Mutating an antibody against a DUF4440 protein

The target, a DUF4440 domain-containing protein from a Gemmatimonadota bacterium: MRTSILLLATLLPVGAAQALAQATDEFVARETAVWQAVKDKQLDAFTAALDTSVVGVYADGIHTRAAEVASVRQANLRSFTLTEFATRRLDPRTTLLTYRAVVAGDAGGQDFSGTYWVASLWRQIGGRWRTVFHTEIKAP

The starting antibody Fv: VH: EVQLVESGGGLVQPGGSLRLSCAASGFDFDWYWMHWVRQAPGKGLEWVAVISGDGSDTAYADSVKGRFTISADTSKNTAYLQMNSLRAEDTAVYYCARDNRYSQSSLGYWGQGTLVTVSS VL: DIQMTQSPSSLSASVGDRVTITCRASQDVIILLAWYQQKPGKAPKLLIYSASRLQSGVPSRFSGSGSGTDFTLTISSLQPEDFATYYCQQGLDSPRTFGQGTKVEIK

Here is the predicted structure of the unmutated complex.
């Protein structure tokens, strides 16, 4: 499936498109580091990226922070490739990141390998960037 | 053209208070983060505080927590640093800086600095 | 707090030399690392952001590299106007922290 992820840069102020591209680089790096923490089984690093109010939405339901951590603890993520990043600055401390993820992995003997469309919402809270929302939609 | 102009520096006695201003122009103020960074005579750079342009989030260096307050008046495109209970070690040139348009982790624009001297 | 350690603290070099300054972070800062130049009596000036991106208006003889904890600023051919102090700065989280600085003197 070829998904057109609309970049909402046209609603941003003059210069926003350039700022969006550069903010994407840094948020791409932050998001990729979270995936790497999962792959490397660095649960403390993964947990540190999550705000206490984080909500995740998945095929098996809605996860709070504790459920996110429990899921990652059980996951064996063998590989990931993240592409097609787009960002939208919603306000000075809130950035929406969307992308495509191709993953290989299993959890408790169940294979979750596949292609996913992903959204993450990052917010600066007390001077620290944290994920406050994450969702994954498995492609057909 | 981005411009940042600090004001309000001067000589103050220990225990005194001072309010610095950073007047900003040439950009959409509420989309950026405003920082204060200080430099003691002959020393390196020390980050002091940050505020989001809409005033909704702040953070401080441990050395100033409880004594300094950063604030912003978005309608005037101005950030402030209220400095209370000043100490000799607060003597420095205080710079305001804005994050970089292309990098929220870096400080793309700086004012000229304003000198604060804390001395009897 | 994330500690940033620069090396060397100072150096002297001739015009045309290749100069390398290093910065080590006490923990992983990914690519969230900036380099600044400061001349006496002036405000700092951003040179490099996101570890390797050149700020607009900065000469191409400046370059940055690294990720994680080890970063390098390189001046490929030192010019007389490059006499200055250079600072690295991590921008992963607050408090933002700077290296102690590297003074570059032109012989």
């Amino acid at each position: 499936m070829r998904t057109s992820i609309l970049l909402l840069a046209t609603l941003l102020p003059v210069g926003a498109a350039q700022a969006l591209a550069q903010a994407t680089d840094e948020f791409v790096a932050r998001e990729t580091a979270v995936w790497q923490a999962v792959k490397d089984k660095q649960l403390d690093a993964f947990t540190a990226a999550l705000d206490t109010s984080v909500v995740g939405v998945y095929a098996d339901g809605i996860h709070t922070r504790a459920a996110e951590v429990a899921s990652v603890r059980q996951a064996n993520l063998r590989s990931f490739t993240l592409t097609e990043f787009a960002t939208r600055r919603l306000d000075p401390r809130t950035t929406l990141l969307t992308y495509r993820a191709v993953v290989a992995g299993d959890a408790g003997g169940q294979d979750f390998s596949g292609t996913y469309w992903v959204a993450s919402l990052w917010r600066q809270i007390g001077g620290r960037w944290r994920t406050v929302f994450h969702t994954e939609i498995k492609a057909p | 053209e981005v411009q940042l102009v600090e004001s309000g520096g001067g000589l103050v006695q220990p225990g005194g208070s001072l309010r610095l201003s950073c007047a900003a122009s040439g950009f959409d103020f509420d989309w950026y983060w405003m920082h204060w960074v200080r430099q003691a005579p002959g020393k390196g750079l020390e980050w002091v505080a940050v505020i989001s342009g809409d005033g909704s989030d702040t953070a401080y260096a441990d050395s100033v927590k409880g004594r300094f307050t950063i604030s912003a008046d978005t309608s005037k495109n101005t950030a402030y640093l209220q400095m209370n209970s000043l100490r000799a070690e607060d003597t420095a040139v205080y710079y305001c800086a804005r994050d970089n348009r292309y990098s929220q982790s870096s400080l793309g624009y700086w004012g000229q600095g304003t000198l604060v001297t804390v001395s009897s | 707090d994330i500690q940033m350690t620069q090396s060397p603290s100072s150096l002297s070099a001739s015009v045309g030399d290749r100069v390398t300054i290093t910065c080590r972070a006490s923990q992983d800062v990914i690519i969230l690392l900036a380099w600044y130049q400061q001349k006496p009596g002036k405000a700092p000036k951003l040179l490099i952001y996101s570890a390797s991106r050149l700020q607009s208006g900065v000469p191409s003889r400046f370059s940055g590299s690294g990720s994680g904890t080890d970063f390098t600023l390189t001046i490929s051919s030192l010019q007389p106007e490059d006499f200055a102090t250079y600072y690295c700065q991590q921008g992963l989280d607050s408090p933002r922290t700077f290296g102690q600085g590297t003074k570059v003197e032109i012989k």

The site combined a helical face around Glu26 and Arg30, the strand and loop from Arg89 to Arg93, and the turn from Gln124 to Trp129. Antibody residues carry HC (heavy chain) or LC (light chain) and are numbered sequentially along each chain; unprefixed residues belong to the target. Every structure and outcome here was computed, and none was measured in a laboratory.

With tyrosine in place of HC Asp57, in CDR-H2, the first mutant was predicted to bind far less readily than the starting design. The aspartate had rested against Ile125 and hydrogen-bonded to the backbone of Gly126 and Gly127. The mutant could not be placed reliably, perhaps because a bulky ring cannot reproduce that close polar fit.

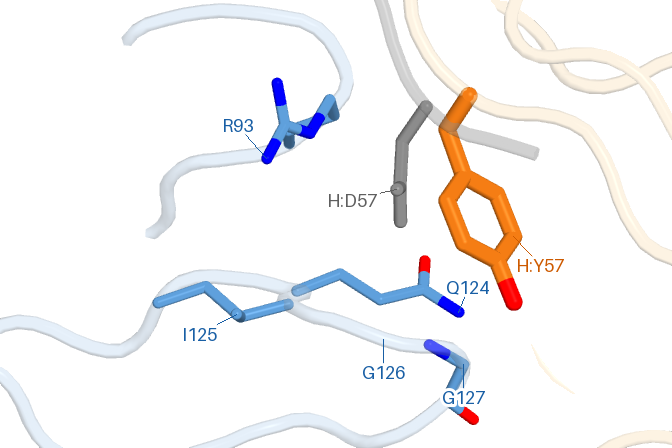
Tyrosine (orange) in place of HC Asp57 (gray), with target residues Ile125, Gly126 and Gly127 in blue. Each close-up shows one of several predicted models, with close polar atoms joined by dashes; the description keeps to bonds found in a majority of the models.

Proline in place of HC Gln104, in CDR-H3, left predicted binding about the same. Proline lacks a backbone NH, and the backbone hydrogen bond to Glu26 disappeared. New packing against Glu26, Phe27 and Trp129 may have compensated.

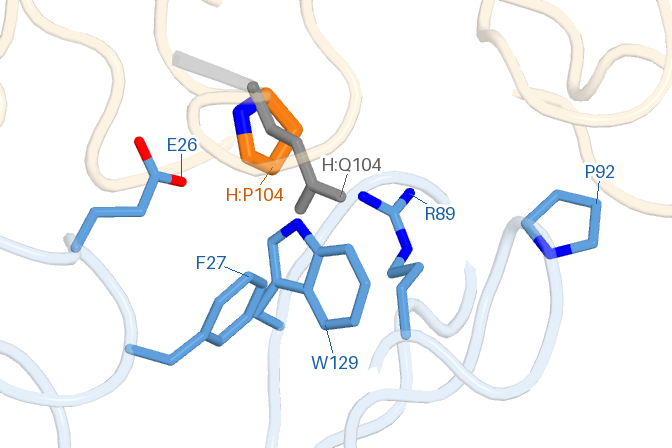
Proline in place of HC Gln104, near Glu26, Phe27 and Trp129.

Owing to tyrosine in place of LC Gly91, in CDR-L3, the modelled complex weakened. Glycine had only grazed Arg30, whereas tyrosine packed and hydrogen-bonded against Glu26. However, HC Trp31 lost its backbone bond to Arg89, and HC Trp33 and HC Asp54 stopped packing on Pro92, suggesting that the ring shifted the fit.

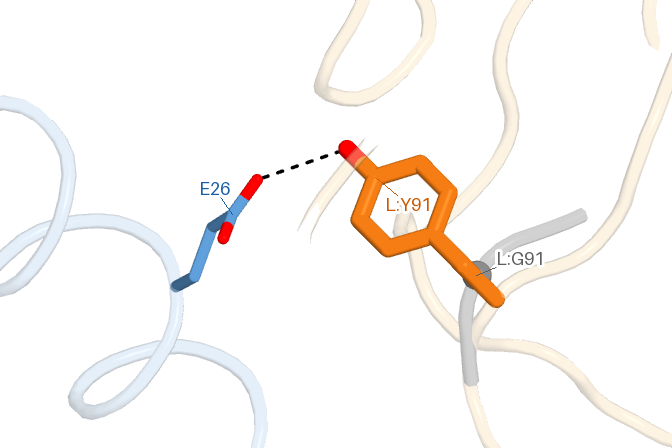
Tyrosine in place of LC Gly91, beside Glu26.

Given aspartate in place of LC Ile30, in CDR-L1, the antibody was expected to bind far less readily. Isoleucine had covered Ala29, Arg30 and Ala33, and the mutant had no dependable pose. Despite the nearby arginine, a carboxylate probably suited this alanine-rich surface poorly.

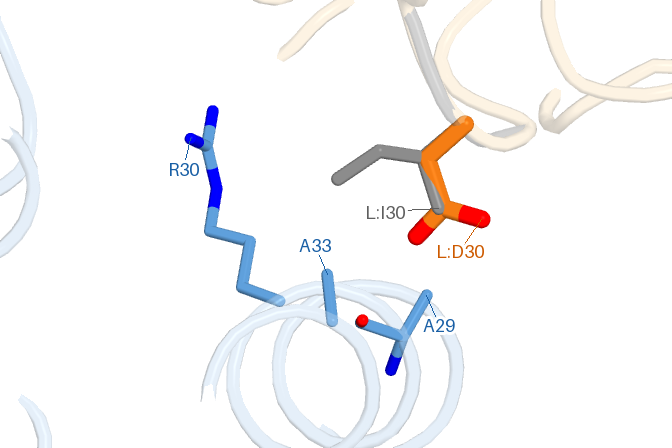
Aspartate in place of LC Ile30, overlaid on the earlier pose beside Ala29, Arg30 and Ala33.

Leucine in place of LC Ile30 improved predicted binding, and this mutant became the working design. Leucine covered the same helix residues, while LC Ile31 reached Asp25 and HC Gln104 reached Trp129. Branching farther from the backbone may have let it sit more comfortably.

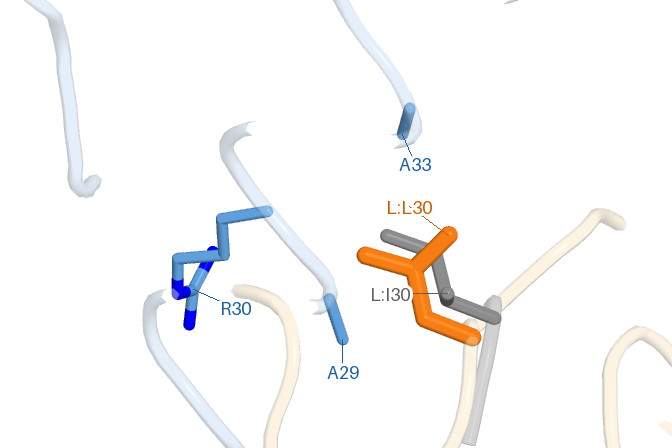
Leucine in place of LC Ile30, beside Ala29, Arg30 and Ala33.

With glycine in place of LC Ser94, in CDR-L3, the modelled complex held about as well as the working design. Serine's side-chain hydrogen bond and packing against Gly127 went, but the bond between the backbones survived. The hydroxyl therefore seemed dispensable.

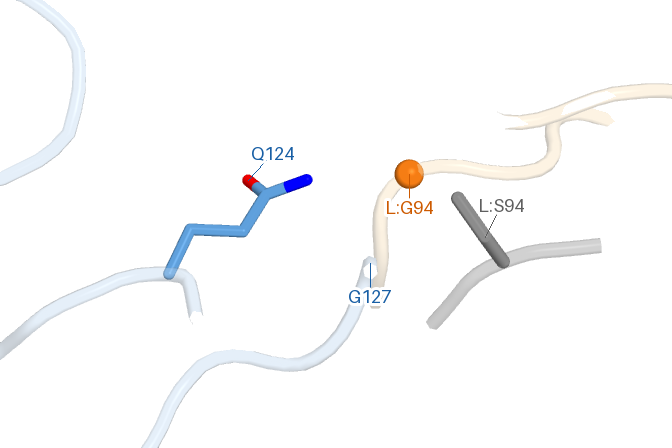
Glycine in place of LC Ser94, near Gln124 and Gly127.

Carrying lysine in place of framework residue LC Tyr49 and tyrosine in place of LC Ser94, the next mutant was predicted to bind far less readily. Lysine preserved the contacts with Gln22, but the new tyrosine lay against Gly127 without serine's hydrogen bonds. Losing the backbone pairing was a plausible cause, although neither mutation was tested alone.

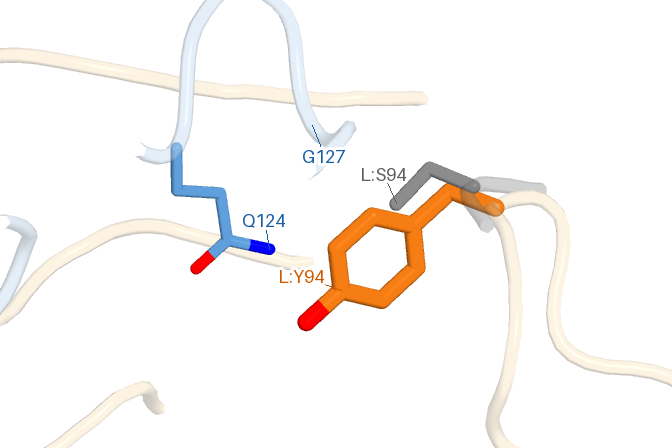
Tyrosine in place of LC Ser94, near Gln124 and Gly127.

Valine in place of LC Leu30, together with leucine in place of LC Ser50 in CDR-L2, made predicted binding far worse. The shorter valine no longer reached Arg30. Leucine packed against Asp25 and Glu26 but could not replace serine's hydrogen bond to Glu26, and HC Ser105 also lost its side-chain bond there. Leaving that carboxylate short of partners may have added to the cost of poorer helix coverage.

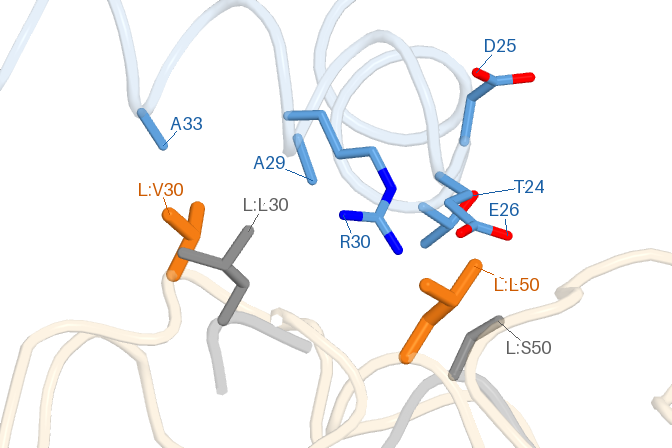
Valine in place of LC Leu30 and leucine in place of LC Ser50, near Glu26, Ala29 and Arg30.

With phenylalanine in place of HC Trp33 (CDR-H1) and glutamate in place of HC Ser56 (CDR-H2), the modelled complex strengthened, and both mutations entered the working design. Phenylalanine gave up a hydrogen bond to the Pro92 backbone, stayed against Arg93 and Gln124, and reached Trp129. Glutamate packed on Arg93, to which serine had hydrogen-bonded, while HC Asp54 gained a salt bridge to that arginine. Better ring fit, more acidic surroundings for Arg93, or both could have helped.

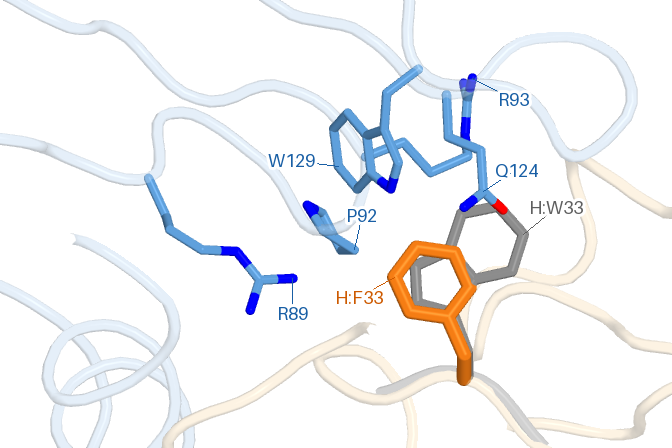
Phenylalanine in place of HC Trp33, near Arg93, Gln124 and Trp129, with the old binder overlaid on the new pose.

Given histidine in place of HC Tyr32 (CDR-H1) and leucine in place of HC Gln104, the antibody was expected to bind more readily, and both were carried forward. Tyrosine had merely brushed Gln22, and histidine made no lasting contact. Leucine retained the backbone bond to Glu26 and the packing on Phe27 and Trp129, and added Ala23. A nonpolar side chain plausibly suited this patch, though the pairing left its share of the gain unknown.

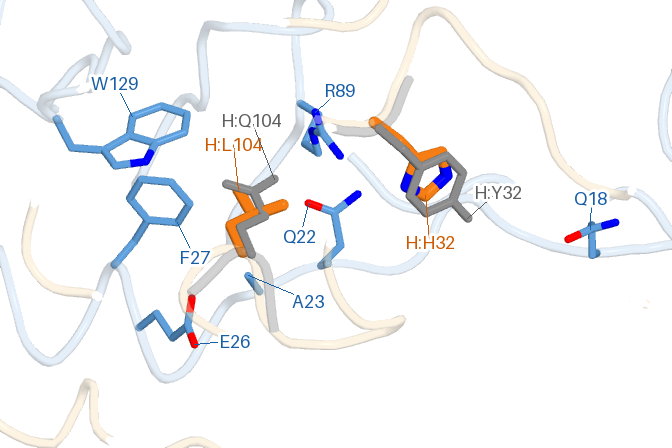
Histidine in place of HC Tyr32 and leucine in place of HC Gln104, near Gln22, Ala23, Phe27 and Trp129.

Phenylalanine in place of LC Gly91 and isoleucine in place of LC Pro95, both in CDR-L3, made predicted binding worse. Phenylalanine kept a backbone bond that glycine had by then formed with Arg30, and LC position 95 remained without steady contact. Nearby, LC Asp93 lost its salt bridge to Arg30, so added bulk or the missing proline may have reshaped the loop.

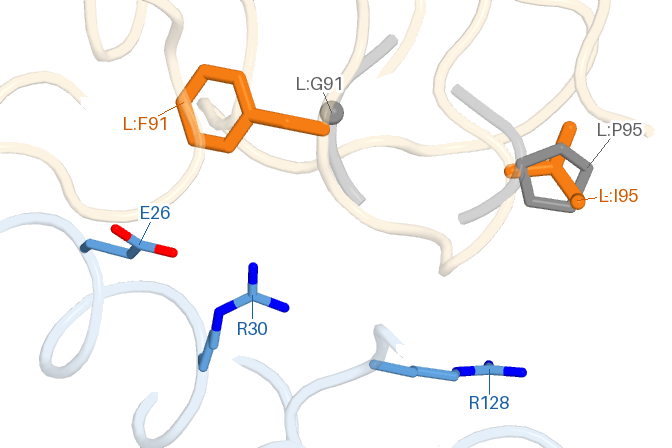
Phenylalanine in place of LC Gly91 and isoleucine in place of LC Pro95, with Glu26, Arg30 and Arg128.

With glutamine in place of HC Asp57 and alanine in place of HC Ser103 (CDR-H3), the modelled complex weakened greatly. Glutamine touched Arg93 and still bonded to the Gly126 backbone, but lost the bonds to Gln124 and Gly127. Alanine had no hydroxyl for Glu26, which also lost its bond from LC Ser50. Either disruption could have been responsible.

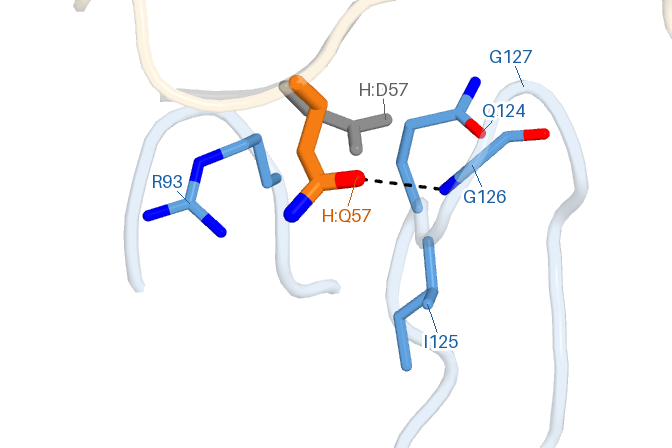
Glutamine in place of HC Asp57, near Arg93, Gln124, Gly126 and Gly127.

Bearing aspartate in place of LC Ser94, the antibody was predicted to bind less readily. The backbone pairing with Gly127 remained, but the side-chain bond to Gly127 and a backbone bond to Arg128 went, as did the LC Asp93 salt bridge to Arg30. Since glycine had been tolerated, added size or charge seemed a likelier cause than the missing hydroxyl.

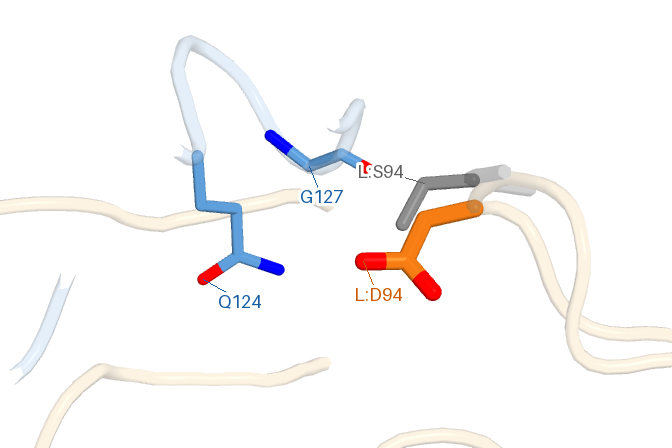
Aspartate in place of LC Ser94, near Gln124 and Gly127.

Isoleucine in place of HC Asp54 (CDR-H2), with asparagine in place of LC Leu32 (CDR-L1), made predicted binding far worse. Isoleucine lost both the Arg93 salt bridge and the packing on Pro92. Asparagine scarcely reached Glu26 and Arg30, against which leucine had rested. Both ends of the interface apparently loosened, and their contributions could not be separated.

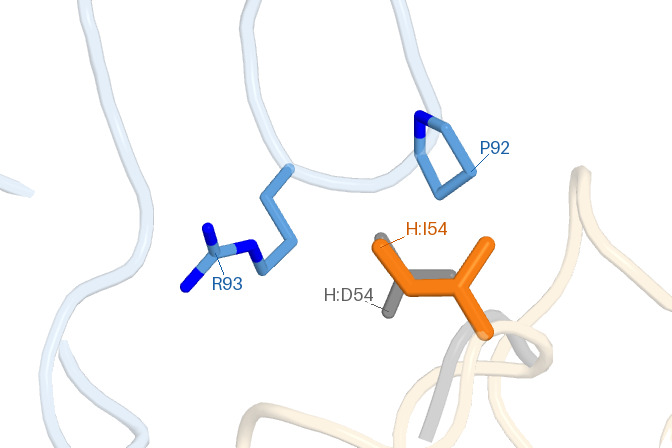
Isoleucine in place of HC Asp54, near Pro92 and Arg93, with the old binder overlaid on the new pose.

With lysine in place of HC Arg101, in CDR-H3, the modelled complex held about as before. Both long, positive side chains leaned on Ala21, a contact that apparently needed nothing specific to arginine.

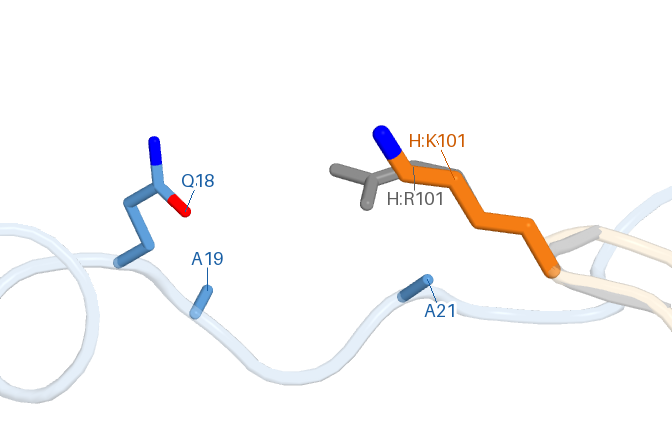
Lysine in place of HC Arg101, beside Ala21.

Given leucine in place of HC Ser105, in CDR-H3, the antibody was expected to bind less readily. The backbone bond to Glu26 persisted, but the hydroxyl's bond gave way to packing, and LC Ser50 lost its bond too. Hydrocarbon was probably a poor substitute beside this carboxylate.

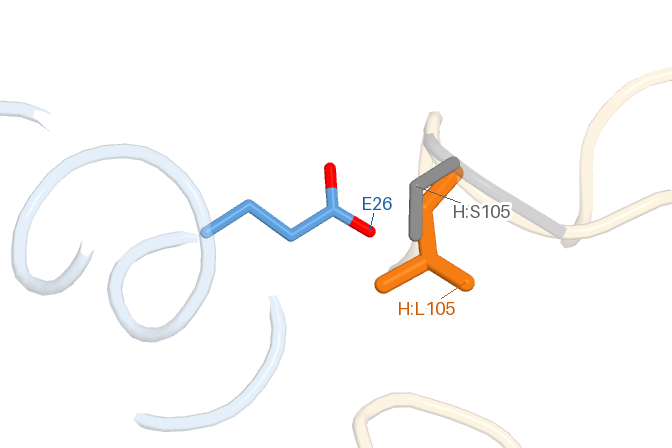
Leucine in place of HC Ser105, beside Glu26.

The best design overall carried LC Leu30 with HC His32, HC Phe33, HC Glu56 and HC Leu104. It had a confidently modelled interface and was predicted to bind far better than the start.

Its sequence: VH: EVQLVESGGGLVQPGGSLRLSCAASGFDFDWHFMHWVRQAPGKGLEWVAVISGDGEDTAYADSVKGRFTISADTSKNTAYLQMNSLRAEDTAVYYCARDNRYSLSSLGYWGQGTLVTVSS VL: DIQMTQSPSSLSASVGDRVTITCRASQDVLILLAWYQQKPGKAPKLLIYSASRLQSGVPSRFSGSGSGTDFTLTISSLQPEDFATYYCQQGLDSPRTFGQGTKVEIK

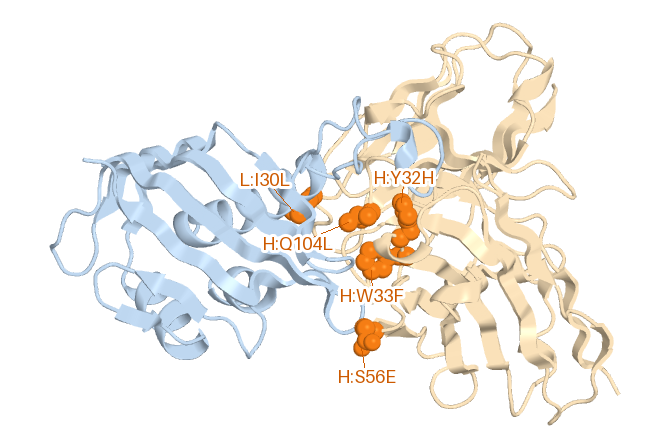
The final complex, with the target pale blue, the antibody pale orange and the mutated side chains as orange spheres.

For this target, the predictions favored small hydrogen-bond donors around Glu26, supplied by HC Ser103, HC Ser105 and LC Ser50. They favored nonpolar cover beside it: LC Leu30 and LC Leu32 on the helix, HC Leu104 against Phe27 and Trp129, and the HC Phe33 ring by Trp129. Acidic side chains appeared to suit the arginines, with HC Asp54 and HC Glu56 at Arg93 and LC Asp93 at Arg30. The Gly126–Gly127 turn was best served by HC Asp57 and by serine or glycine at LC position 94. Several of these preferences rested on paired mutations or on contacts alone. The predictions argued against larger side chains at that turn, aromatic rings at LC position 91, negative charge at LC position 30, and trading the hydroxyls around Glu26 for hydrocarbon.